Designing a nanobody against a Micrococcales DUF6221 protein

The starting design was a nanobody (VHH) of 124 residues, set against a largely helical site on a DUF6221 family protein from Micrococcales. All structures and binding outcomes here were computed with a model, and none was measured.

Target sequence, possibly one domain of the protein: MTITEFLLARIAEDEAEARSKPTTYLYIHPDGYDMADMGPGYVLAANPARVLAECAAKRAIIEPARDATYYAKRVDRELLGGPRDAMADPYPGDVILRHLAAVYADHPDYQQEWKP

Starting binder sequence: DVQLVESGGGLVHPGGSLRLSCAASGRTLSAYAMGWFRQAPGKDREFVAAIRWSGRKTYYADSVQGRFTISRDNDKNSVYLQMNSLKPEDTAVYYCAALEDEVDPDSEEDYDYWGRGTQVTVSS

Predicted complex (target, then binder):
């Protein structure tokens, strides 16, 4: 699974959930699955319209991030005769995608190599 | 993992047209660049065309530029090759392929998934 495939799948899940909700709903604290045991943590309220807007922003960021990496690799090929050391000098587009993917780091399909 | 199935090949006279389709199953290809390659009898497989994951940029081998058009439909998980003004030298098995790393879309060794191919024959 590529990082782009992962992101598109997670964004689609968030969109589907937001579209299934009323205009405002309560988000359960990460340690709980219902409201019965809400300890000292906080309940986060989510606006479905804002969630959809954030998903649209994430989708819009993927393309320029991939373009940035694509063009940087083309420049490296022309000027260096091959790829840079991406461990030492990461492609900016890859860094952008890793930050986006970190939102979903608790998902079972998340890969540790994507850590920013 | 991903199954790619080409269709639309056949026999056509020189100057004719064909439209190849490549349907994917198992996984969505919306994150991949897609390419078409071809192999004539007794020759190495060669690049024909590629399209970026977003669909915004296309690449063509010089031999098909202006005659062939690649397109994609992510809703149908498919890629197409419209072939116009066909010549006998276009006779080959045409392969669909999917590519994650878009640096060298004309380099067949970089492609991750391949179809089984569809025969195109251009003969008078």
């Amino acid at each position: 699974m590529t990082i782009t495939e992962f992101l598109l799948a997670r964004i689609a899940e968030d969109e589907a959930e937001a579209r299934s909700k009323p205009t405002t709903y309560l988000y359960i604290h990460p340690d709980g699955y219902d409201m019965a045991d809400m300890g000292p943590g906080y309940v986060l309220a989510a606006n479905p319209a804002r969630v959809l807007a954030e998903c649209a922003a994430k989708r819009a960021i993927i393309e320029p991030a991939r373009d940035a990496t694509y063009y940087a690799k083309r420049v490296d090929r022309e000027l260096l005769g091959g790829p840079r050391d991406a461990m030492a000098d990461p492609y900016p587009g890859d860094v952008i995608l890793r930050h986006l993917a970190a939102v979903y780091a608790d998902h079972p399909d998340y890969q540790q190599e994507w850590k920013p | 993992d991903v199954q790619l199935v080409e269709s639309g090949g056949g026999l056509v006279h020189p100057g004719g047209s064909l439209r190849l389709s490549c349907a994917a199953s198992g996984r969505t290809l919306s994150a991949y660049a897609m390419g078409w390659f071809r192999q004539a009898p007794g020759k190495d497989r060669e690049f024909v065309a590629a399209i970026r994951w977003s669909g915004r940029k296309t690449y063509y081998a010089d031999s098909v530029q202006g005659r062939f058009t690649i397109s994609r439909d992510n809703d149908k998980n498919s890629v197409y090759l419209q072939m116009n003004s066909l010549k006998p030298e276009d006779t080959a098995v045409y392969y669909c392929a999917a590519l994650e790393d878009e640096v060298d879309p004309d380099s067949e060794e970089d492609y991750d998934y391949w179809g089984r191919g569809t025969q195109v024959t251009v003969s008078s």

Numbering runs sequentially along each chain, without an antibody scheme. In CDR1, the binder's Arg27 formed a salt bridge with target Glu5, and Tyr32 hydrogen-bonded to and packed against the same glutamate. Binder Ala31 rested on target Thr4 and Glu5, with a backbone hydrogen bond to Arg66.

In CDR2, Arg52 paired with target Asp67, Trp53 lay across target Ile62, Glu63 and Arg66, Ser54 and Arg56 engaged target Glu63, and Tyr59 hydrogen-bonded to target Tyr70. CDR3 brought acidic residues to a basic patch: Asp101 met target Lys73, Glu102 met Arg66, and Asp104 met Arg74 and Arg77. Binder Glu100 and Val103 leaned on target Thr2 and Lys73, respectively.

Each design was made from the running best and compared with it, beginning with this one.

A31G/S54T likely left the binder neither tighter nor looser. Gly31 kept the backbone bond to target Arg66 but gave up alanine's packing on Thr4 and Glu5. Thr54 still touched target Glu63, without serine's hydrogen bond, while binder Asp104 gained packing on Arg77. The lost contacts may have been minor or offset. The starting design stayed in place.

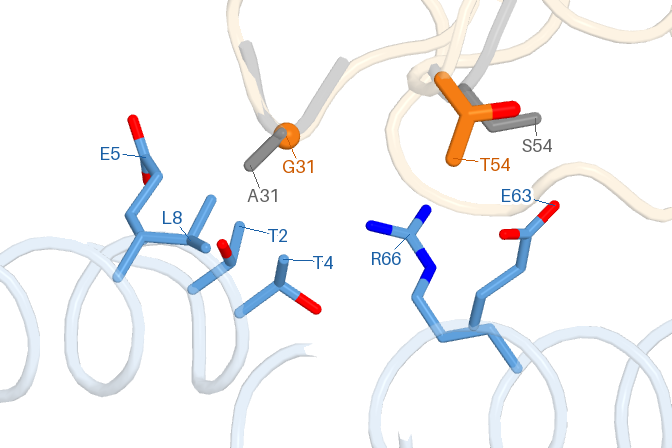
A31G/S54T near target Thr4, Glu5, Glu63 and Arg66, with old side chains gray, new ones orange and target residues blue. Only one of the repeated predictions is pictured each time, with dashes for its possible hydrogen bonds; the text counts only contacts that most of the models share.

R27S/R52V gave what was likely a poorer binder. The swaps removed the positive charges that had paired with target Glu5 and Asp67. The model could not place the variant reliably, so its contacts were unknown, but neither serine nor valine can form a salt bridge.

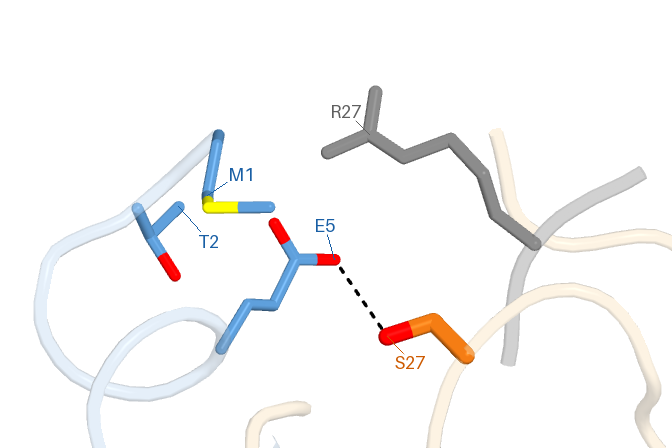
R27S beside target Met1, Thr2 and Glu5.

With R27K/D104L, the predicted hold on the target was looser. Lysine preserved the charge facing target Glu5, whereas leucine put a hydrocarbon where aspartate had bridged Arg74 and Arg77. That seemed the harsher change, although no dependable pose emerged to confirm it.

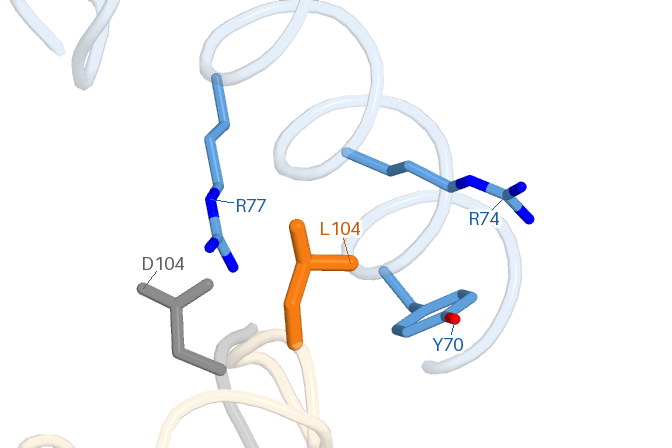
D104L beside target Tyr70, Arg74 and Arg77.

The R52K/D101G variant's affinity probably sank below the running best, and its placement was uncertain. Glycine removed the partner of target Lys73. Lysine remained positive but lacked the flat guanidinium group that arginine had offered target Asp67. Either swap could have been responsible.

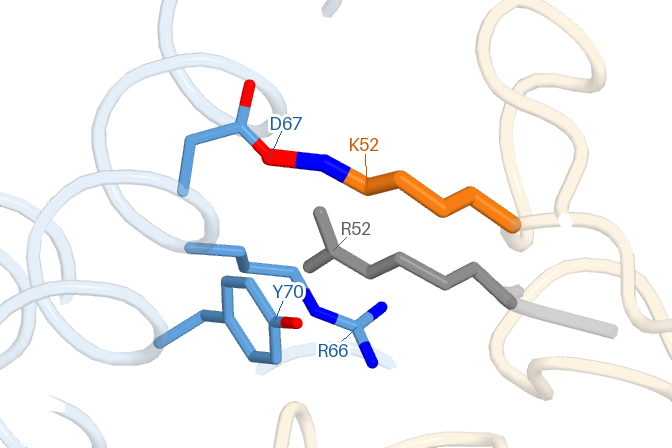
R52K beside target Arg66, Asp67 and Tyr70.

The binder bearing R52Y/W53S was predicted to underperform the running best. Tyrosine could not replace the salt bridge to target Asp67, and serine was too small to cover Ile62, Glu63 and Arg66 as tryptophan had. With no trustworthy pose, both explanations remained inferences.

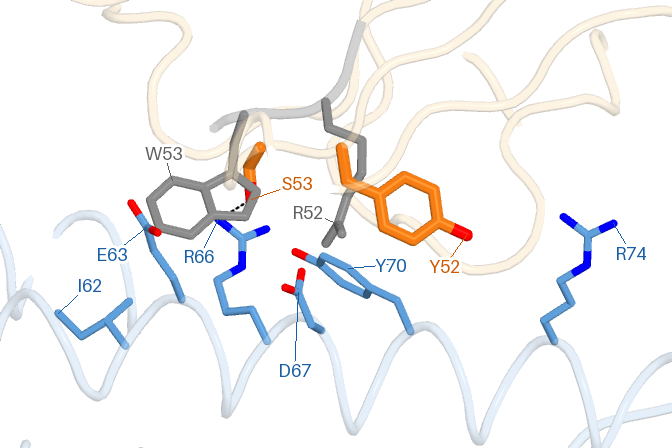
R52Y/W53S near target Ile62, Glu63, Arg66, Asp67 and Tyr70.

Under Y32S/E102R, recognition of the target was expected to deteriorate. Serine removed the ring that lay against target Glu5, and arginine reversed the charge that had attracted target Arg66. Repulsion was a plausible cause, though the model settled on no clear arrangement.

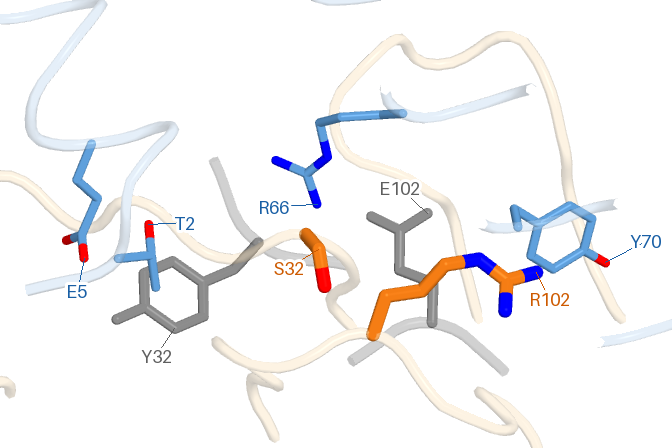
Y32S/E102R, laid onto the earlier pose, near target Glu5, Arg66 and Tyr70.

Y32F/S54N likely made the binder tighter. Phe32, lacking the hydroxyl, lost the hydrogen bond to target Glu5 and only grazed it, while Asn54 hydrogen-bonded to target Glu63 as serine had. Binder Glu100 also came close to the like-charged Glu5. These contacts did not explain the gain, but they suggested that the tyrosine's hydrogen bond was dispensable. This design became the running best.

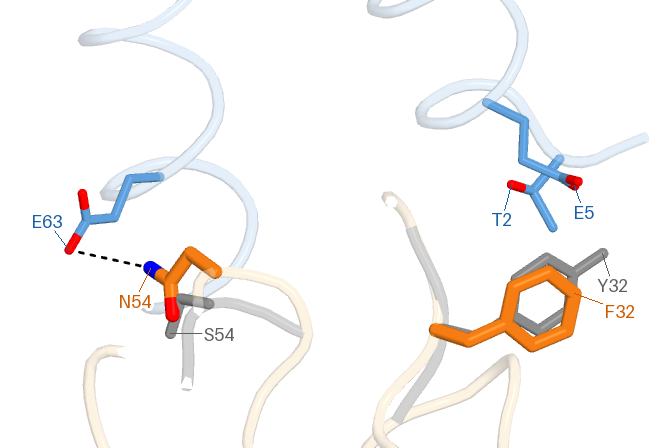
Y32F/S54N near target Thr2, Glu5 and Glu63.

R27Y/S30P produced what was likely a much poorer binder, with no reliable pose. Tyrosine took away the charge paired with target Glu5. Ser30 had only brushed target Leu8, but proline restricts the backbone and may have distorted CDR1.

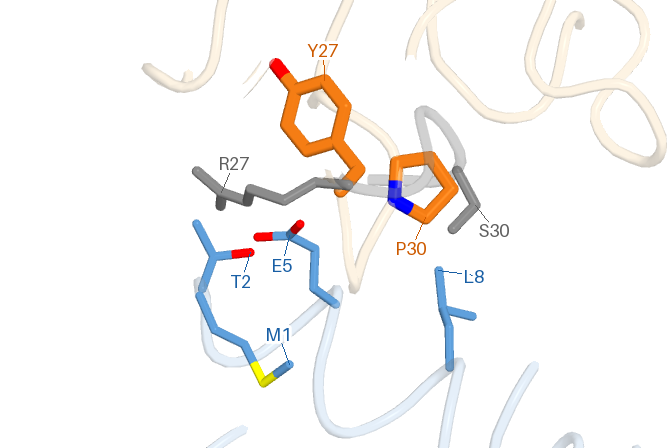
R27Y/S30P, laid onto the earlier pose, near target Glu5 and Leu8.

With R52G/E102P, the modelled hold was looser. Gly52 made no lasting contact, and Pro102 merely skimmed target Arg66 and Tyr70, where glutamate had supplied a salt bridge and packing. Binder Tyr59 lost its bond to Tyr70, and Val103 its packing on Arg77. Binder Lys57 took over the pairing with target Asp67, evidently without making up the losses.

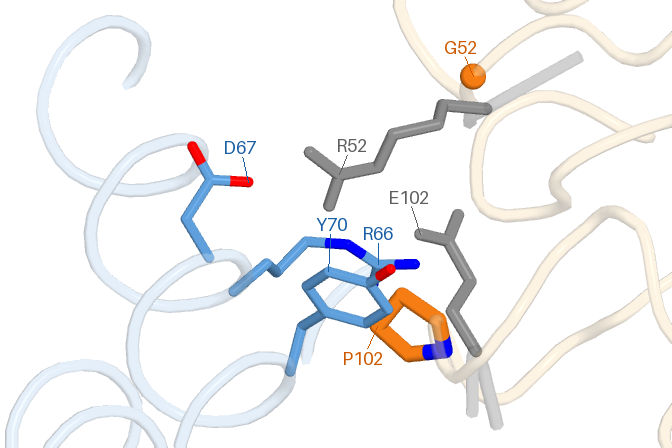
R52G/E102P near target Arg66, Asp67 and Tyr70.

The affinity of A31S/R52S probably fell below the running best. Ser31 kept alanine's contacts and added a hydrogen bond to target Thr2, and binder Trp53 gained packing on Thr4. Ser52, however, fell out of contact, and Lys57 again stepped in at target Asp67. Binder Tyr59 lost its bond to Tyr70, and Arg56 its packing on Glu63. The recurring pattern suggested that Arg52 helped to position CDR2.

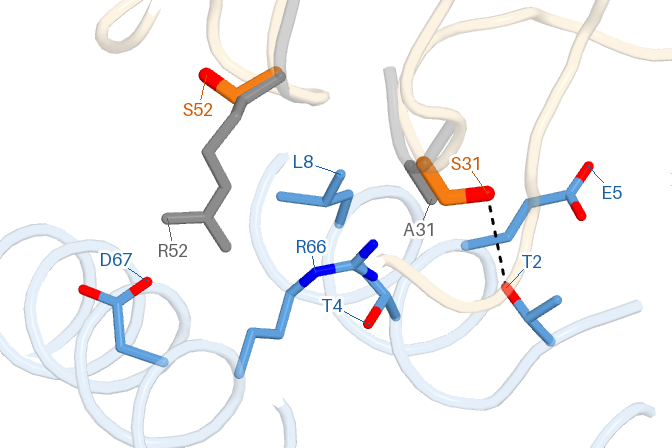
A31S/R52S near target Thr2, Thr4, Glu5, Arg66 and Asp67.

The binder bearing R27F/W53N was predicted to fall far short of the running best and could not be docked convincingly. Phenylalanine offered target Glu5 no charge, and the small, polar asparagine lacked the broad face that had covered Ile62, Glu63 and Arg66.

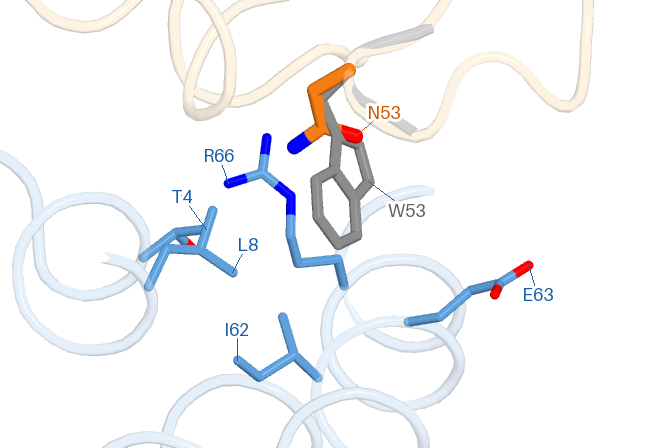
W53N, laid onto the earlier pose, near target Ile62, Glu63 and Arg66.

Under A31D/F32Y, recognition was expected to worsen. Tyr32 restored the starting residue near target Glu5, while Asp31 put a negative charge where alanine had nestled against Thr4 and that same glutamate. Repulsion may have contributed, but the pose was too uncertain to tell.

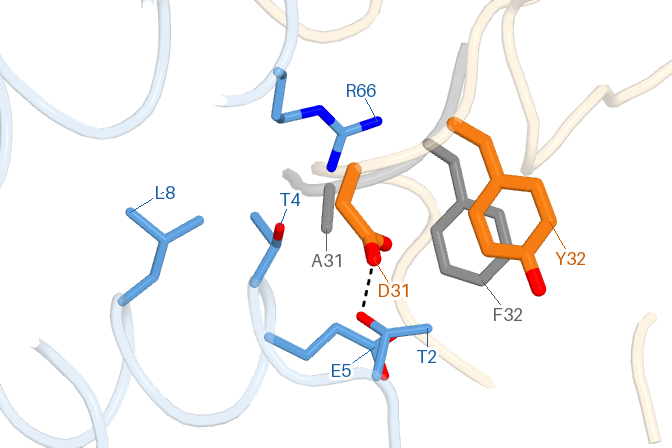
A31D/F32Y near target Thr4, Glu5 and Arg66.

R52P/R56L likely made the binder much looser, and no credible pose was found. CDR2 lost the positive charges facing target Asp67 and Glu63, leaving nonpolar side chains to meet an acidic surface. Proline may also have strained the loop.

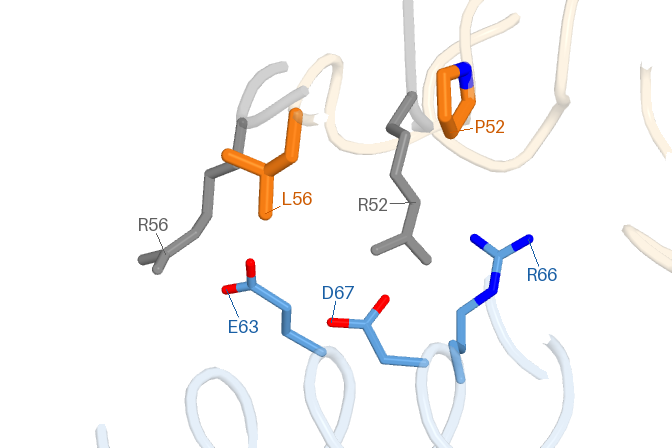
R52P/R56L near target Glu63, Arg66 and Asp67.

F32L/R52P likely gave a far poorer binder, again without a settled pose. Phe32 had made only glancing contact with target Glu5, so suspicion fell more on proline replacing the partner of target Asp67. A structural role for the phenylalanine could not be excluded.

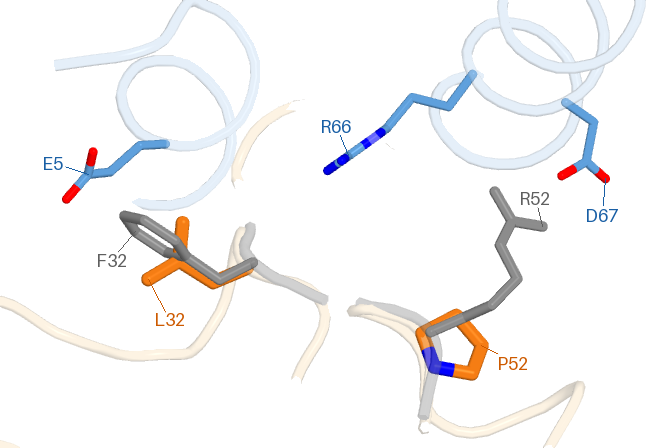
F32L/R52P near target Glu5, Arg66 and Asp67.

With K57S/L99M, the predicted hold was much tighter. Neither position, one in CDR2 and one in CDR3, touched the target consistently before or after. Elsewhere, binder Arg52 gained packing on target Tyr70, and Val103 lost its packing on Lys73. So small a shift did not account for the gain, which may have come indirectly through loop shape. Both swaps were carried into the new running best.

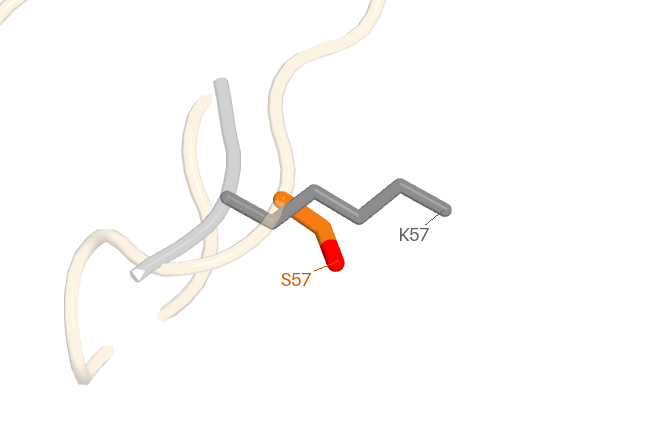
K57S, with no target residue near enough to be drawn.

The N54G/E102A variant's affinity probably sank far below the running best, and its position on the target was unresolved. Asn54 by then made little contact with target Glu63, whereas Glu102 had bridged to Arg66 and packed on Tyr70. Shortening the glutamate was the more obvious cost, though glycine could also have loosened CDR2.

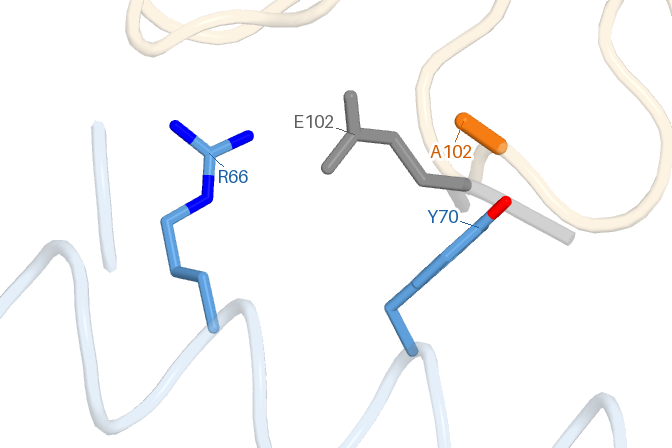
E102A beside target Arg66 and Tyr70.

The binder bearing R56K/P105L was predicted to outperform the running best. Lys56 preserved both the salt bridge and the packing at target Glu63. Pro105 had only skirted target Tyr70 and Arg74, whereas Leu105 packed against Tyr70. A branched hydrocarbon suits an aromatic ring and may have helped, although neither swap was tested alone. This design became the running best.

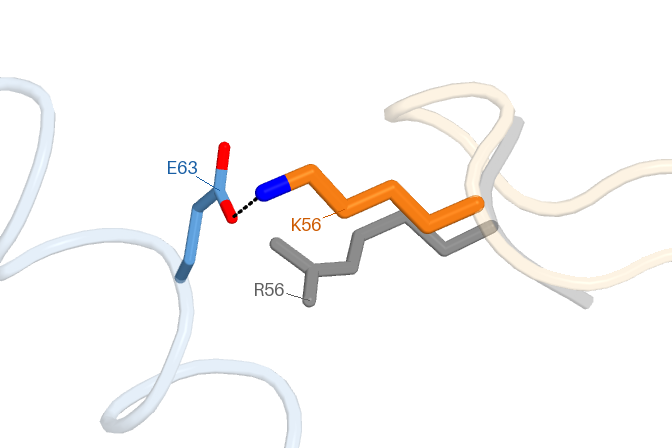
R56K beside target Glu63.

Under R27S/D104P, recognition was expected to deteriorate sharply. Ser27 made a hydrogen bond to target Glu5 in place of the salt bridge, and binder Phe32 gained packing there. Pro104 lay against target Arg74 and Arg77 without aspartate's charge, and binder Val103 lost its backbone bond to Arg74. Touching these charged residues was apparently no substitute for pairing with them.

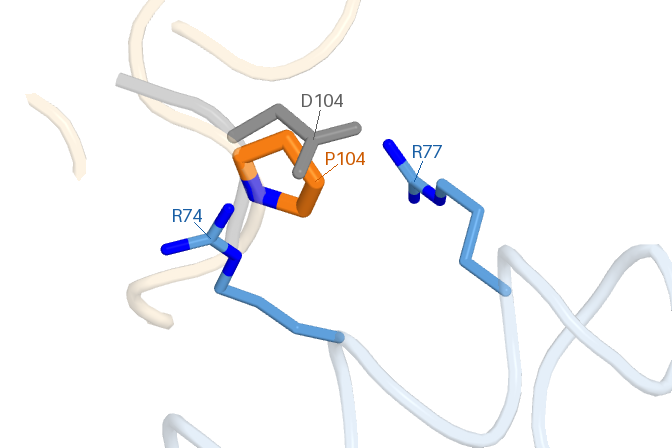
D104P beside target Arg74 and Arg77.

T28S/L105P likely made the binder looser. Ser28 brushed target Glu5 as threonine had, and the restored Pro105 packed on target Tyr70, as leucine had. The contacts therefore offered no explanation, though the outcome agreed with the earlier hint that leucine suited position 105.

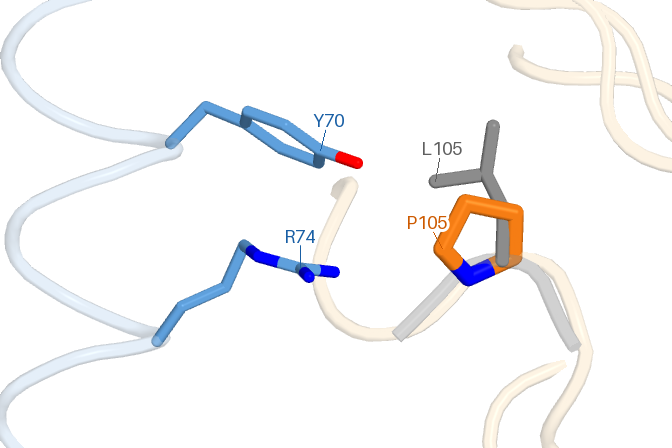
L105P beside target Tyr70 and Arg74.

The best design overall carried Y32F/S54N/R56K/K57S/L99M/P105L. It was predicted to bind far better than the start, and its interface was modelled with confidence.

Final binder sequence: DVQLVESGGGLVHPGGSLRLSCAASGRTLSAFAMGWFRQAPGKDREFVAAIRWNGKSTYYADSVQGRFTISRDNDKNSVYLQMNSLKPEDTAVYYCAAMEDEVDLDSEEDYDYWGRGTQVTVSS

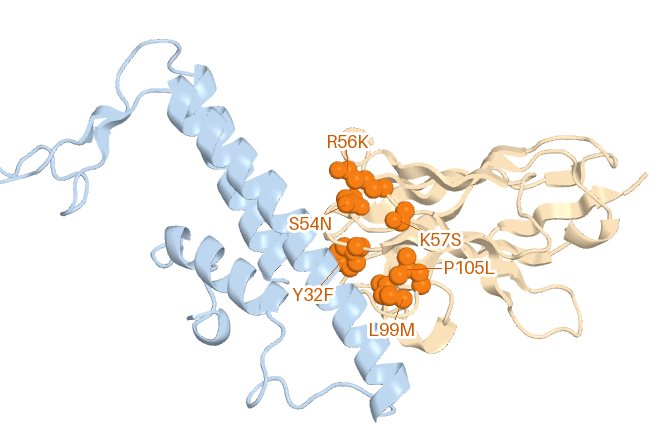
The final complex, with the target pale blue, the binder pale orange and the side chains that differ from the start as orange spheres.

Taken together, the predictions favored matching this target charge for charge. Its acidic Glu5, Asp67 and Glu63 were best met by binder Arg27, Arg52 and a lysine or arginine at 56. Its basic Lys73, Arg66, Arg74 and Arg77 were best met by an acidic CDR3, with Asp101, Glu102 and Asp104, joined in the final model by Asp110 at Arg77. Every design that replaced Arg27, Arg52, Glu102 or Asp104 fared worse, although swaps always came in pairs and individual costs remained uncertain.

Between the charges, the predictions favored a large aromatic at binder position 53 over target Ile62, Glu63 and Arg66, and a small, uncharged residue at 31 beside Thr4 and Glu5. Target Tyr70 gathered a hydrogen bond from binder Tyr59 and packing from Arg52, Glu102 and Leu105, while Val103 packed on target Lys73 and Arg77. The gains came at the margins, from Phe32 with Asn54, Ser57 with Met99, and Lys56 with Leu105. The changes to avoid were removing or reversing the paired charges, shrinking Trp53, placing an acid at 31, and putting proline in place of a salt-bridging residue.